Biochemist: This site on ATP synthase subunit delta mixes greasy helical side chains with lysines, glutamates and a polar loop. How does a minibinder cover the hydrocarbon while keeping the polar groups satisfied?

Target: MLNLQLAKKYAVAMFELAQEENKLVEYGKQLEEIRQLFAAKPELKAFMGNPQIQPKAKKELLNKIFGSDIEKSVHNFMLLLVDKRRITIIEEIVGEYQALSNEVLNIAVAHVTTAVALKEKQQKALTAKLEAITGKHIQLRTHIDKSIIGGVVVKIGDKLIDGSVTSKIKSLEKQLMAN

Starting binder: SEEEEEVEEEMEVELYDPNGNVIARVRVRIFKGRIDIEIEVIPSDDGLSVDELTALAIPTAAPLAAILYYVANQ

Co-folded model of the target and the binder:
């Protein structure tokens, strides 16, 4: 796949540094913010990928965007990616970092599809139930599909969670709304 | 000038040919309410024309302006 092998190599290096510094979560949070910005601003990717622009200008723009609050190791990693001409695969690099980080932290991402948006209280109850079922810390990713007729579809990893989970979720929802 | 408007963000970027020669300079300045984009092309005897150099600079100028505008307004 495109630059996936290359992205893994950079992600492993950053992940190992983050583990050595005991900042796995802190660096992951900042890297995720960086990923989201590049995804939201294709202009940034276009600028960073232009071979006629020297690394100095690319680094200057990154400094203007991310400012003073980014961790030194994350900042230096970004500059290294500019120098190596790999900044344009930052989204893939962060994805691989988060996969490594989630495995160590016993985190599972749960993709939840519903016909209508879940309210905050419902999301917290679903998270708690899925944590009880899986023994992992759950991060919800919610999606709306108005074509489903009631119910909740939950996917963790490559598995779909069946209707027995749906029934337990609905039972929790009733309990919370009664009180 | 005594009537200088305050610049909220600015950046100048030089574009280079494969031989390391500067072929254009793009300067973007963000003011409250407007964006100034200045493109200076540097033609040579055996190089690209003014029109060709201008065309090369636009793909830098537009993204730079968009991102600096974002920076100025965050």
């Amino acid at each position: 796949m495109l630059n996936l092998q290359l992205a893994k190599k950079y992600a492993v290096a950053m992940f190992e540094l983050a583990q050595e510094e005991n900042k796995l979560v802190e660096y992951g949070k900042q890297l995720e913010e960086i990923r989201q910005l590049f995804a939201a601003k294709p202009e940034l990717k276009a600028f960073m990928g232009n071979p006629q622009i020297q690394p100095k200008a690319k680094k200057e723009l990154l400094n203007k965007i991310f400012g003073s609050d980014i961790e030194k190791s994350v900042h230096n990693f970004m500059l290294l990616l500019v120098d190596k001409r790999r900044i344009t695969i930052i989204e893939e690099i962060v994805g691989e970092y988060q996969a490594l980080s989630n495995e160590v932290l016993n985190i599972a991402v749960a993709h939840v599809t519903t016909a209508v948006a879940l309210k905050e209280k419902q999301q917290k109850a679903l998270t708690a139930k899925l944590e009880a079922i899986t023994g992992k810390h759950i991060q919800l990713r919610t999606h709306i599909d108005k074509s489903i007729i009631g119910g909740v579809v939950v996917k963790i990893g490559d598995k779909l969670i069946d209707g027995s989970v749906t029934s337990k979720i609905k039972s929790l929802e009733k309990q919370l709304m009664a009180n | 000038s005594e009537e200088e408007e305050e610049v909220e963000e600015e950046m100048e970027v030089e574009l280079y040919d494969p031989n390391g020669n500067v072929i254009a300079r793009v300067r973007v300045r963000i003011f409250k309410g407007r964006i100034d984009i200045e493109i200076e092309v540097i033609p040579s005897d055996d190089g690209l024309s003014v029109d060709e150099l201008t065309a090369l600079a636009i793909p830098t100028a537009a993204p730079l302006a968009a991102i600096l505008y974002y920076v100025a307004n965050q």

Structural biologist: Every structure and outcome here comes from prediction, with no binding measured. The binder's first strand runs past target Gln52, Ala57 and Lys64, while its helix covers target Glu43, Phe47 and Leu61.

Biochemist: Is binding preserved with p.Tyr70Trp?

Structural biologist: Preserved and improved, the prediction says, so this candidate becomes the incumbent. On the binder helix, tyrosine lies against target Leu37 and Lys41. Tryptophan keeps both and reaches Ile65, although binder Ile67 loses target Lys41 and binder Val71 loses target Lys64. The broader ring probably covers this nonpolar patch better.

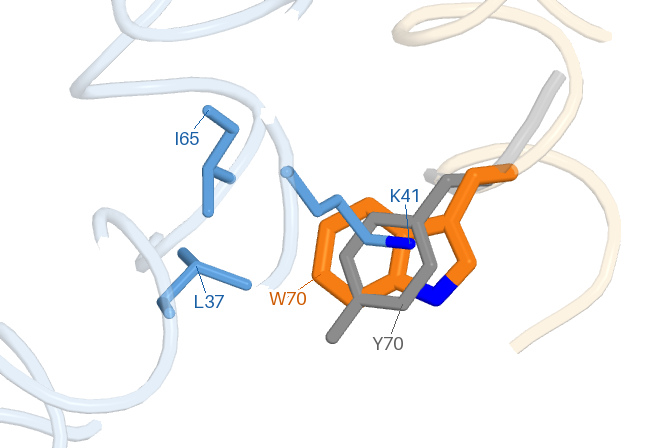
The p.Tyr70Trp substitution beside target Leu37, Lys41 and Ile65, with the old side chain gray, the new one orange and target residues blue. In every panel, a dashed line is a polar contact in that particular model; a bond that most other predictions lack is treated as absent in the text.

Biochemist: How does p.Met11Trp stack up against the incumbent?

Structural biologist: Far behind in predicted binding, with no reliable placement. From the first strand, methionine nestles among target Ala57, Glu60, Leu61 and Lys64. A rigid indole probably cannot fit where that flexible chain does.

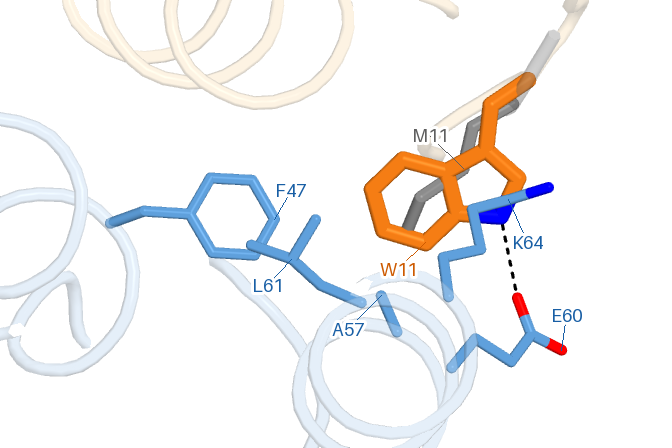
The p.Met11Trp substitution with target Phe47, Ala57, Glu60, Leu61 and Lys64.

Biochemist: Would p.Val71Ile be a step backward?

Structural biologist: More like standing still, as modelled, so valine stays. Near the helix end, isoleucine keeps valine's contact with target Ile65 and adds Lys64, to no evident benefit.

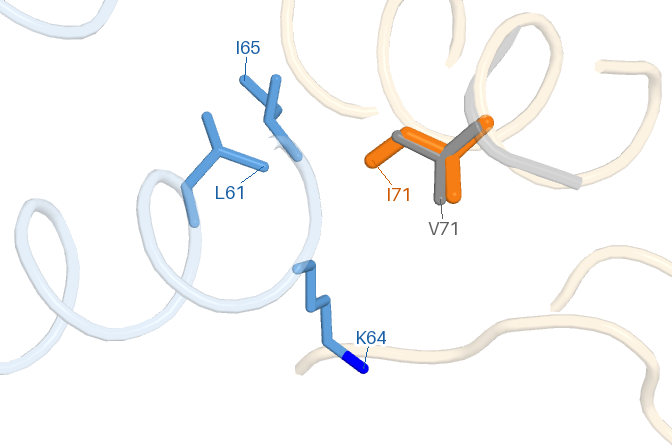
The p.Val71Ile substitution with target Leu61, Lys64 and Ile65.

Biochemist: If we make p.Val71Pro, do we lose affinity?

Structural biologist: Yes, predicted affinity falls steeply, and the pose becomes uncertain. Proline lacks an amide hydrogen and may distort the helix where it meets target Ile65.

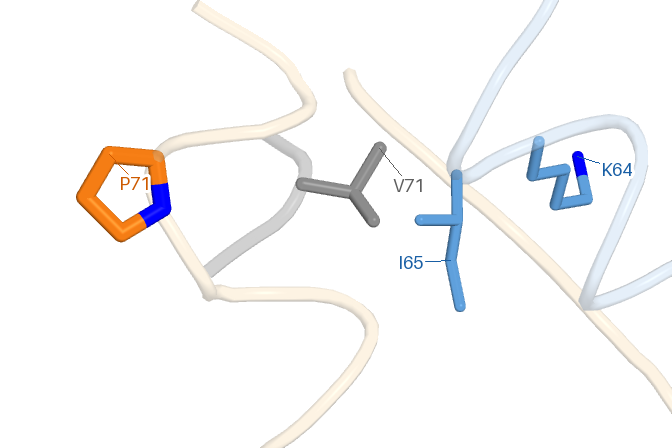
The p.Val71Pro variant overlaid on the earlier pose, with target Lys64 and Ile65.

Biochemist: Where should p.Leu68Phe rank?

Structural biologist: Far below the incumbent in computed binding, without a dependable pose. This helix leucine only grazes target Leu61 and Lys64, so its contacts explain little. The ring may disrupt the binder's own packing.

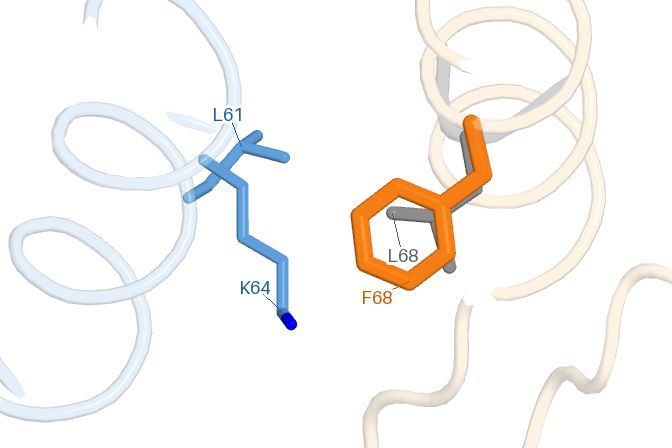
The p.Leu68Phe substitution with target Leu61 and Lys64.

Biochemist: Does binding survive p.Leu68Ser?

Structural biologist: No, it is predicted to drop sharply, again with no settled pose. Since both an aromatic and a small polar residue fare badly, I infer that leucine's shape and greasiness help support the helix.

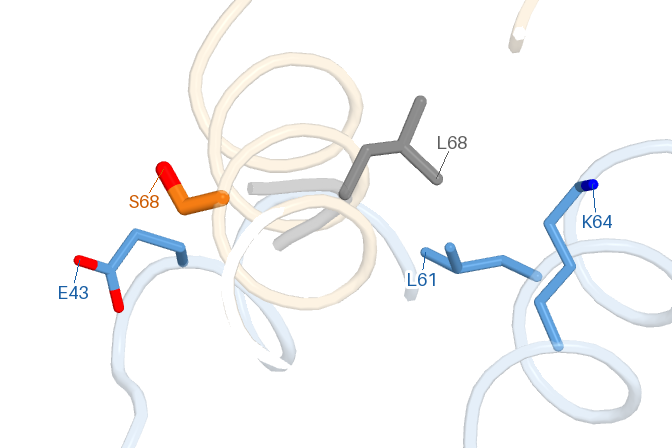
The p.Leu68Ser variant overlaid on the earlier pose, with target Glu43, Leu61 and Lys64.

Biochemist: How does p.Glu10Arg compare?

Structural biologist: Roughly level in the prediction, and it isn't kept. Either residue hydrogen-bonds to target Lys64 through the strand's backbone, which may be why reversing the charge matters so little.

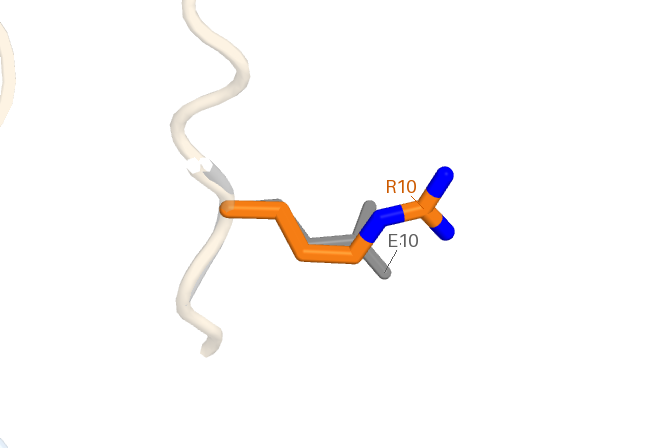
The p.Glu10Arg substitution, with no target residue close enough to draw.

Biochemist: Would combining p.Glu9Lys, p.Leu15Phe, p.Ile23Val and p.Leu68Met set us back?

Structural biologist: Yes, modelled binding worsens greatly, and no convincing complex forms. In the incumbent, Glu9 makes a salt bridge with target Lys64, which a lysine could repel. Binder Leu15 rests on target Gln52, while Ile23 and Leu68 only skim the target. No single substitution can be blamed.

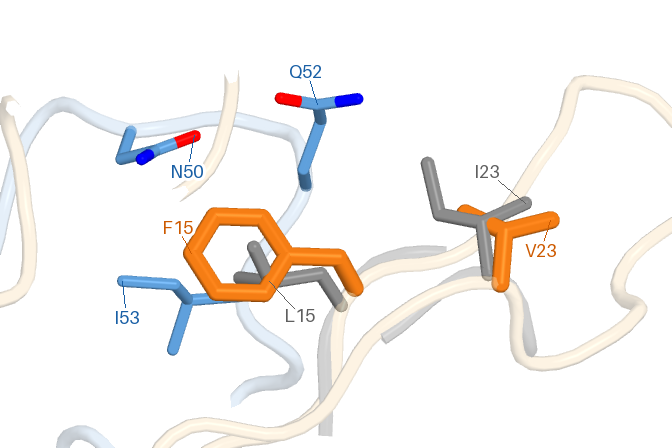
The p.Leu15Phe and p.Ile23Val substitutions overlaid on the earlier pose, with target Asn50, Gln52 and Ile53.

Biochemist: Does p.Ile23Glu cost affinity?

Structural biologist: Yes, a great deal by prediction, leaving the pose unresolved. This second-strand isoleucine merely brushes target Gln52, which hardly explains the loss. Perhaps the carboxylate disturbs nonpolar packing within the binder.

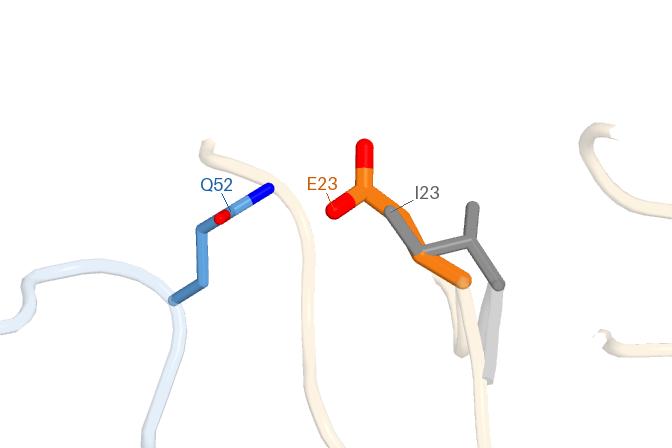
The p.Ile23Glu variant overlaid on the earlier pose, with target Gln52.

Biochemist: How should we rank p.Tyr16Arg, p.Pro63Leu, p.Ile67Ala and p.Val71Leu together?

Structural biologist: Far below the incumbent in predicted binding, with no trustworthy pose. Binder Ile67 lies against target Glu43, Leu44, Leu61 and Ile65, so alanine could leave a hollow. But the residues meeting target Gln54, Glu43 and Ile65 at the other positions change too, so that is only a suspicion.

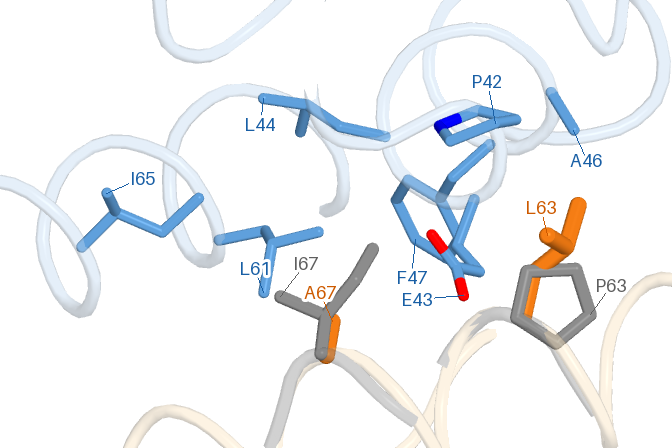
The p.Ile67Ala and p.Pro63Leu substitutions overlaid on the earlier pose, with target residues including Glu43, Leu44, Leu61 and Ile65.

Biochemist: Is binding preserved with p.Met11Ile, p.Tyr16Gln, p.Ile23Tyr and p.Val71Gly?

Structural biologist: No, it is heavily reduced in the model, and the placement is doubtful. Branching at binder position 11 may fit poorly beside target Leu61, glutamine removes the ring against target Gln54, tyrosine enlarges position 23, and glycine removes the side chain against target Ile65. Their effects cannot be separated.

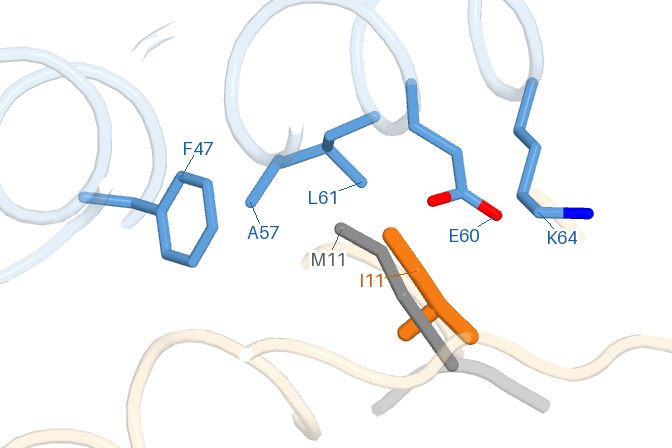
The p.Met11Ile substitution with target Phe47, Ala57, Glu60, Leu61 and Lys64.

Biochemist: How does p.Pro63Asn stack up?

Structural biologist: Ahead in predicted binding, so it becomes the incumbent. Both residues sit against target Glu43. Elsewhere, binder Leu56 gains target Gln52 and binder Thr60 loses target Ile53. Restoring a backbone amide hydrogen may let the helix settle better.

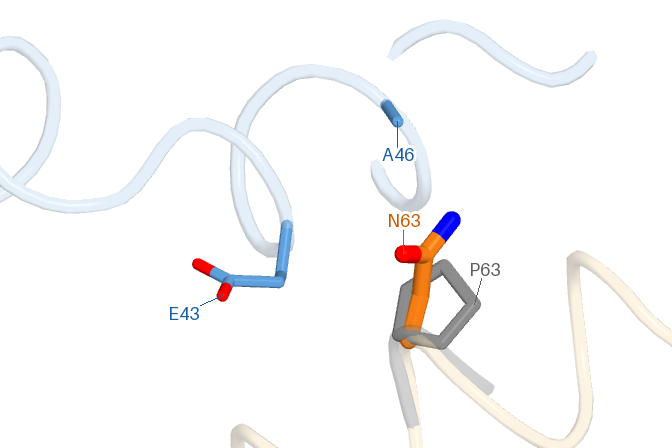
The p.Pro63Asn substitution with target Glu43 and Ala46.

Biochemist: Would p.Leu56Ile be a step backward?

Structural biologist: No, the prediction hardly moves, and leucine stays. On the helix, leucine leans on target Gln52 whereas isoleucine scarcely reaches it, suggesting this contact contributes little.

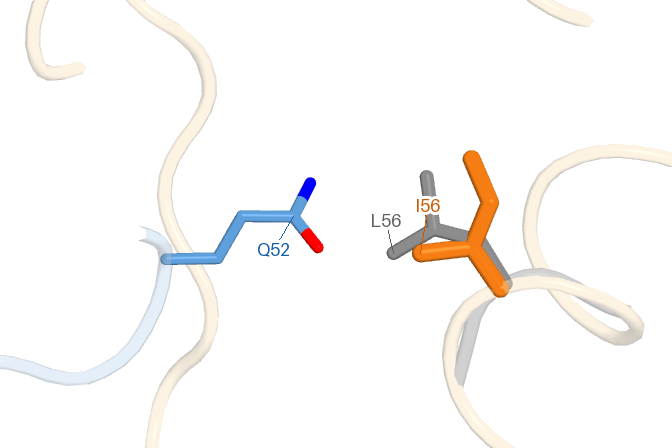
The p.Leu56Ile substitution with target Gln52.

Biochemist: Do we lose affinity with p.Tyr16Arg, p.Asn63Pro, p.Trp70Tyr and p.Val71Leu?

Structural biologist: Yes, computed affinity plunges, and no credible pose emerges. This candidate undoes both earlier gains and alters side chains facing target Gln54 and Ile65. Each could contribute.

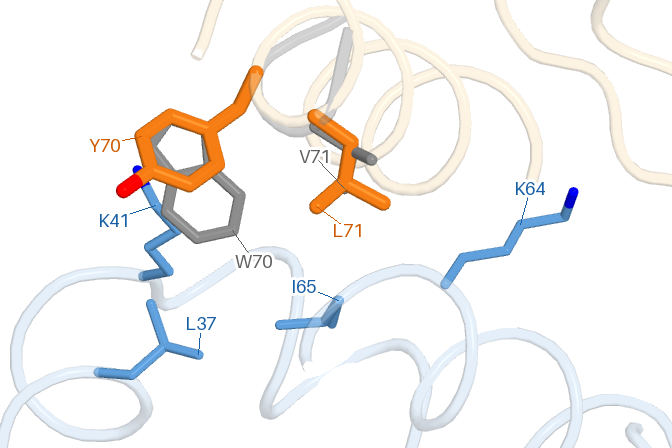
The p.Trp70Tyr and p.Val71Leu substitutions overlaid on the earlier pose, with target Leu37, Lys41, Lys64 and Ile65.

Biochemist: Where does p.Tyr16Arg rank alone?

Structural biologist: Below the incumbent in predicted binding. Arginine keeps the strand's main-chain hydrogen bond with target Gln52 and still lies against Gln54, so the contacts don't explain the decline. A flat ring may simply make a steadier partner than a flexible, charged chain.

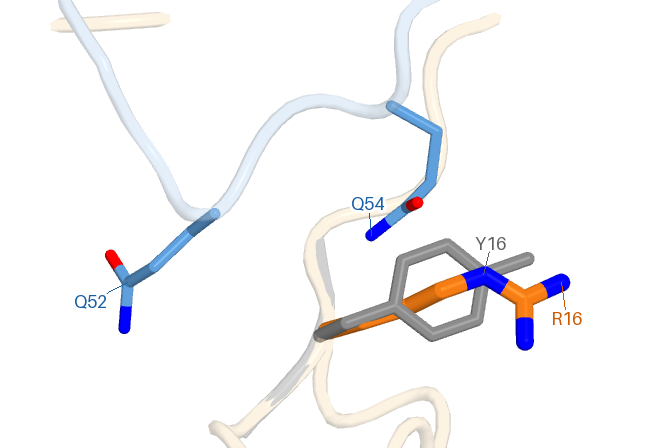
The p.Tyr16Arg substitution with target Gln52 and Gln54.

Biochemist: Does p.Leu64Phe preserve binding?

Structural biologist: No, modelled binding is greatly reduced. This helix leucine spans target Phe47 and Leu61; phenylalanine keeps only Phe47. Binder Val13 loses target Phe47, and binder Ile67 trades target Ile65 for Phe47. Binder Val71 gains target Lys64 and binder Gln74 hydrogen-bonds to target Ile65's backbone, but these don't compensate. The ring probably crowds the center of the interface.

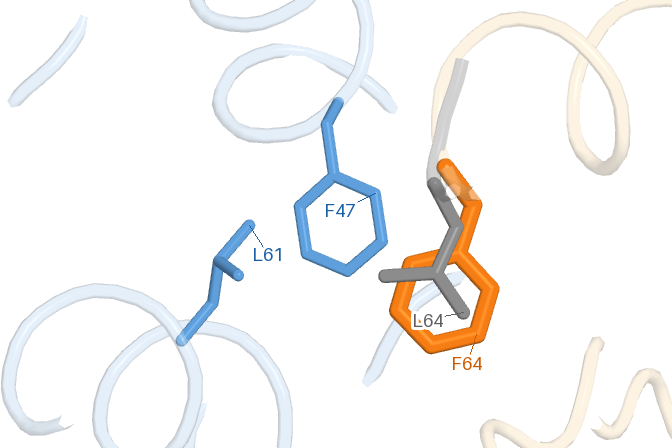
The p.Leu64Phe substitution with target Phe47 and Leu61.

Biochemist: How does p.Leu15Ile compare?

Structural biologist: About even by prediction, and it isn't adopted. Either isomer rests on target Gln52. Binder Tyr16 gains a backbone hydrogen bond to that glutamine while binder Leu56 loses touch with it, so this edge seems to tolerate small rearrangements.

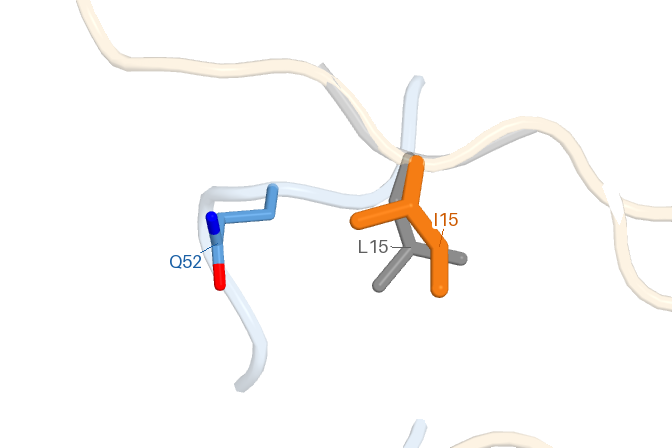
The p.Leu15Ile substitution with target Gln52.

Biochemist: Would p.Glu10Gly, p.Asp36Glu, p.Thr54Arg and p.Val71Ile together be a step backward?

Structural biologist: No, a predicted step forward, and all are kept. Glycine retains the backbone hydrogen bond to target Lys64. Binder positions 36, on the third strand, and 54, on the helix, have no persistent target contact before or after. Ile71 keeps target Ile65 and adds Lys64, while binder Ile67 loses Ile65. Since p.Val71Ile alone was neutral on an earlier incumbent, the source of the gain is unclear.

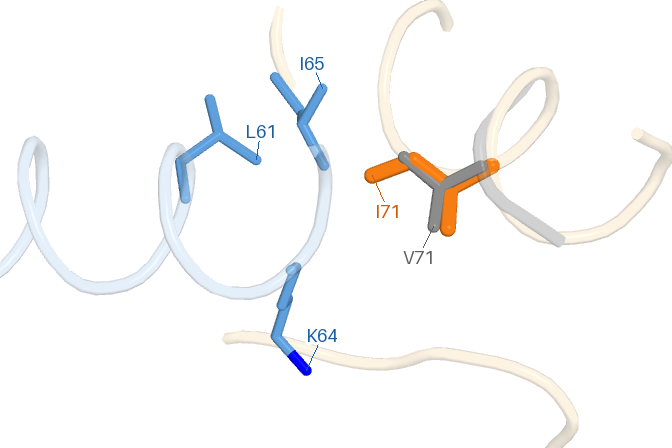
The p.Val71Ile substitution with target Leu61, Lys64 and Ile65.

Biochemist: Which design is best overall?

Structural biologist: That candidate, which also carries p.Tyr70Trp and p.Pro63Asn. It is predicted to bind far better than the starting design, with a confidently modelled interface.

Final binder: SEEEEEVEEGMEVELYDPNGNVIARVRVRIFKGRIEIEIEVIPSDDGLSVDELRALAIPTAANLAAILYWIANQ

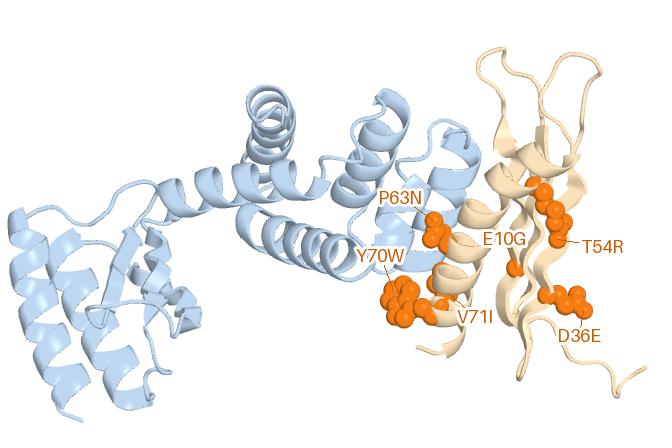
The whole final complex, target pale blue and binder pale orange, with side chains that differ from the start as orange spheres.

Biochemist: So what does this target want?

Structural biologist: The predictions favor a fitted nonpolar center: binder Met11, Val13, Leu64 and Ile67 over target Leu44, Phe47, Ala57 and Leu61. Beside it, they favor tryptophan at binder position 70 against target Leu37, Lys41 and Ile65, valine or isoleucine at 71, and asparagine over proline at 63.

At the polar rim, the best design keeps binder Glu9 paired with target Lys64, binder Thr60 hydrogen-bonded to target Asn50, and backbone hydrogen bonds from binder positions 10 and 16, though only some of these positions were varied alone. Position 10 appears tolerant, 15 and 56 accept leucine or isoleucine, and 16 prefers tyrosine to arginine.

The predictions argue against tryptophan at binder position 11, phenylalanine at 64 or 68, serine at 68, proline at 71 and glutamate at 23. Binder Ile23 and Leu68 look worth keeping, however lightly they touch the target.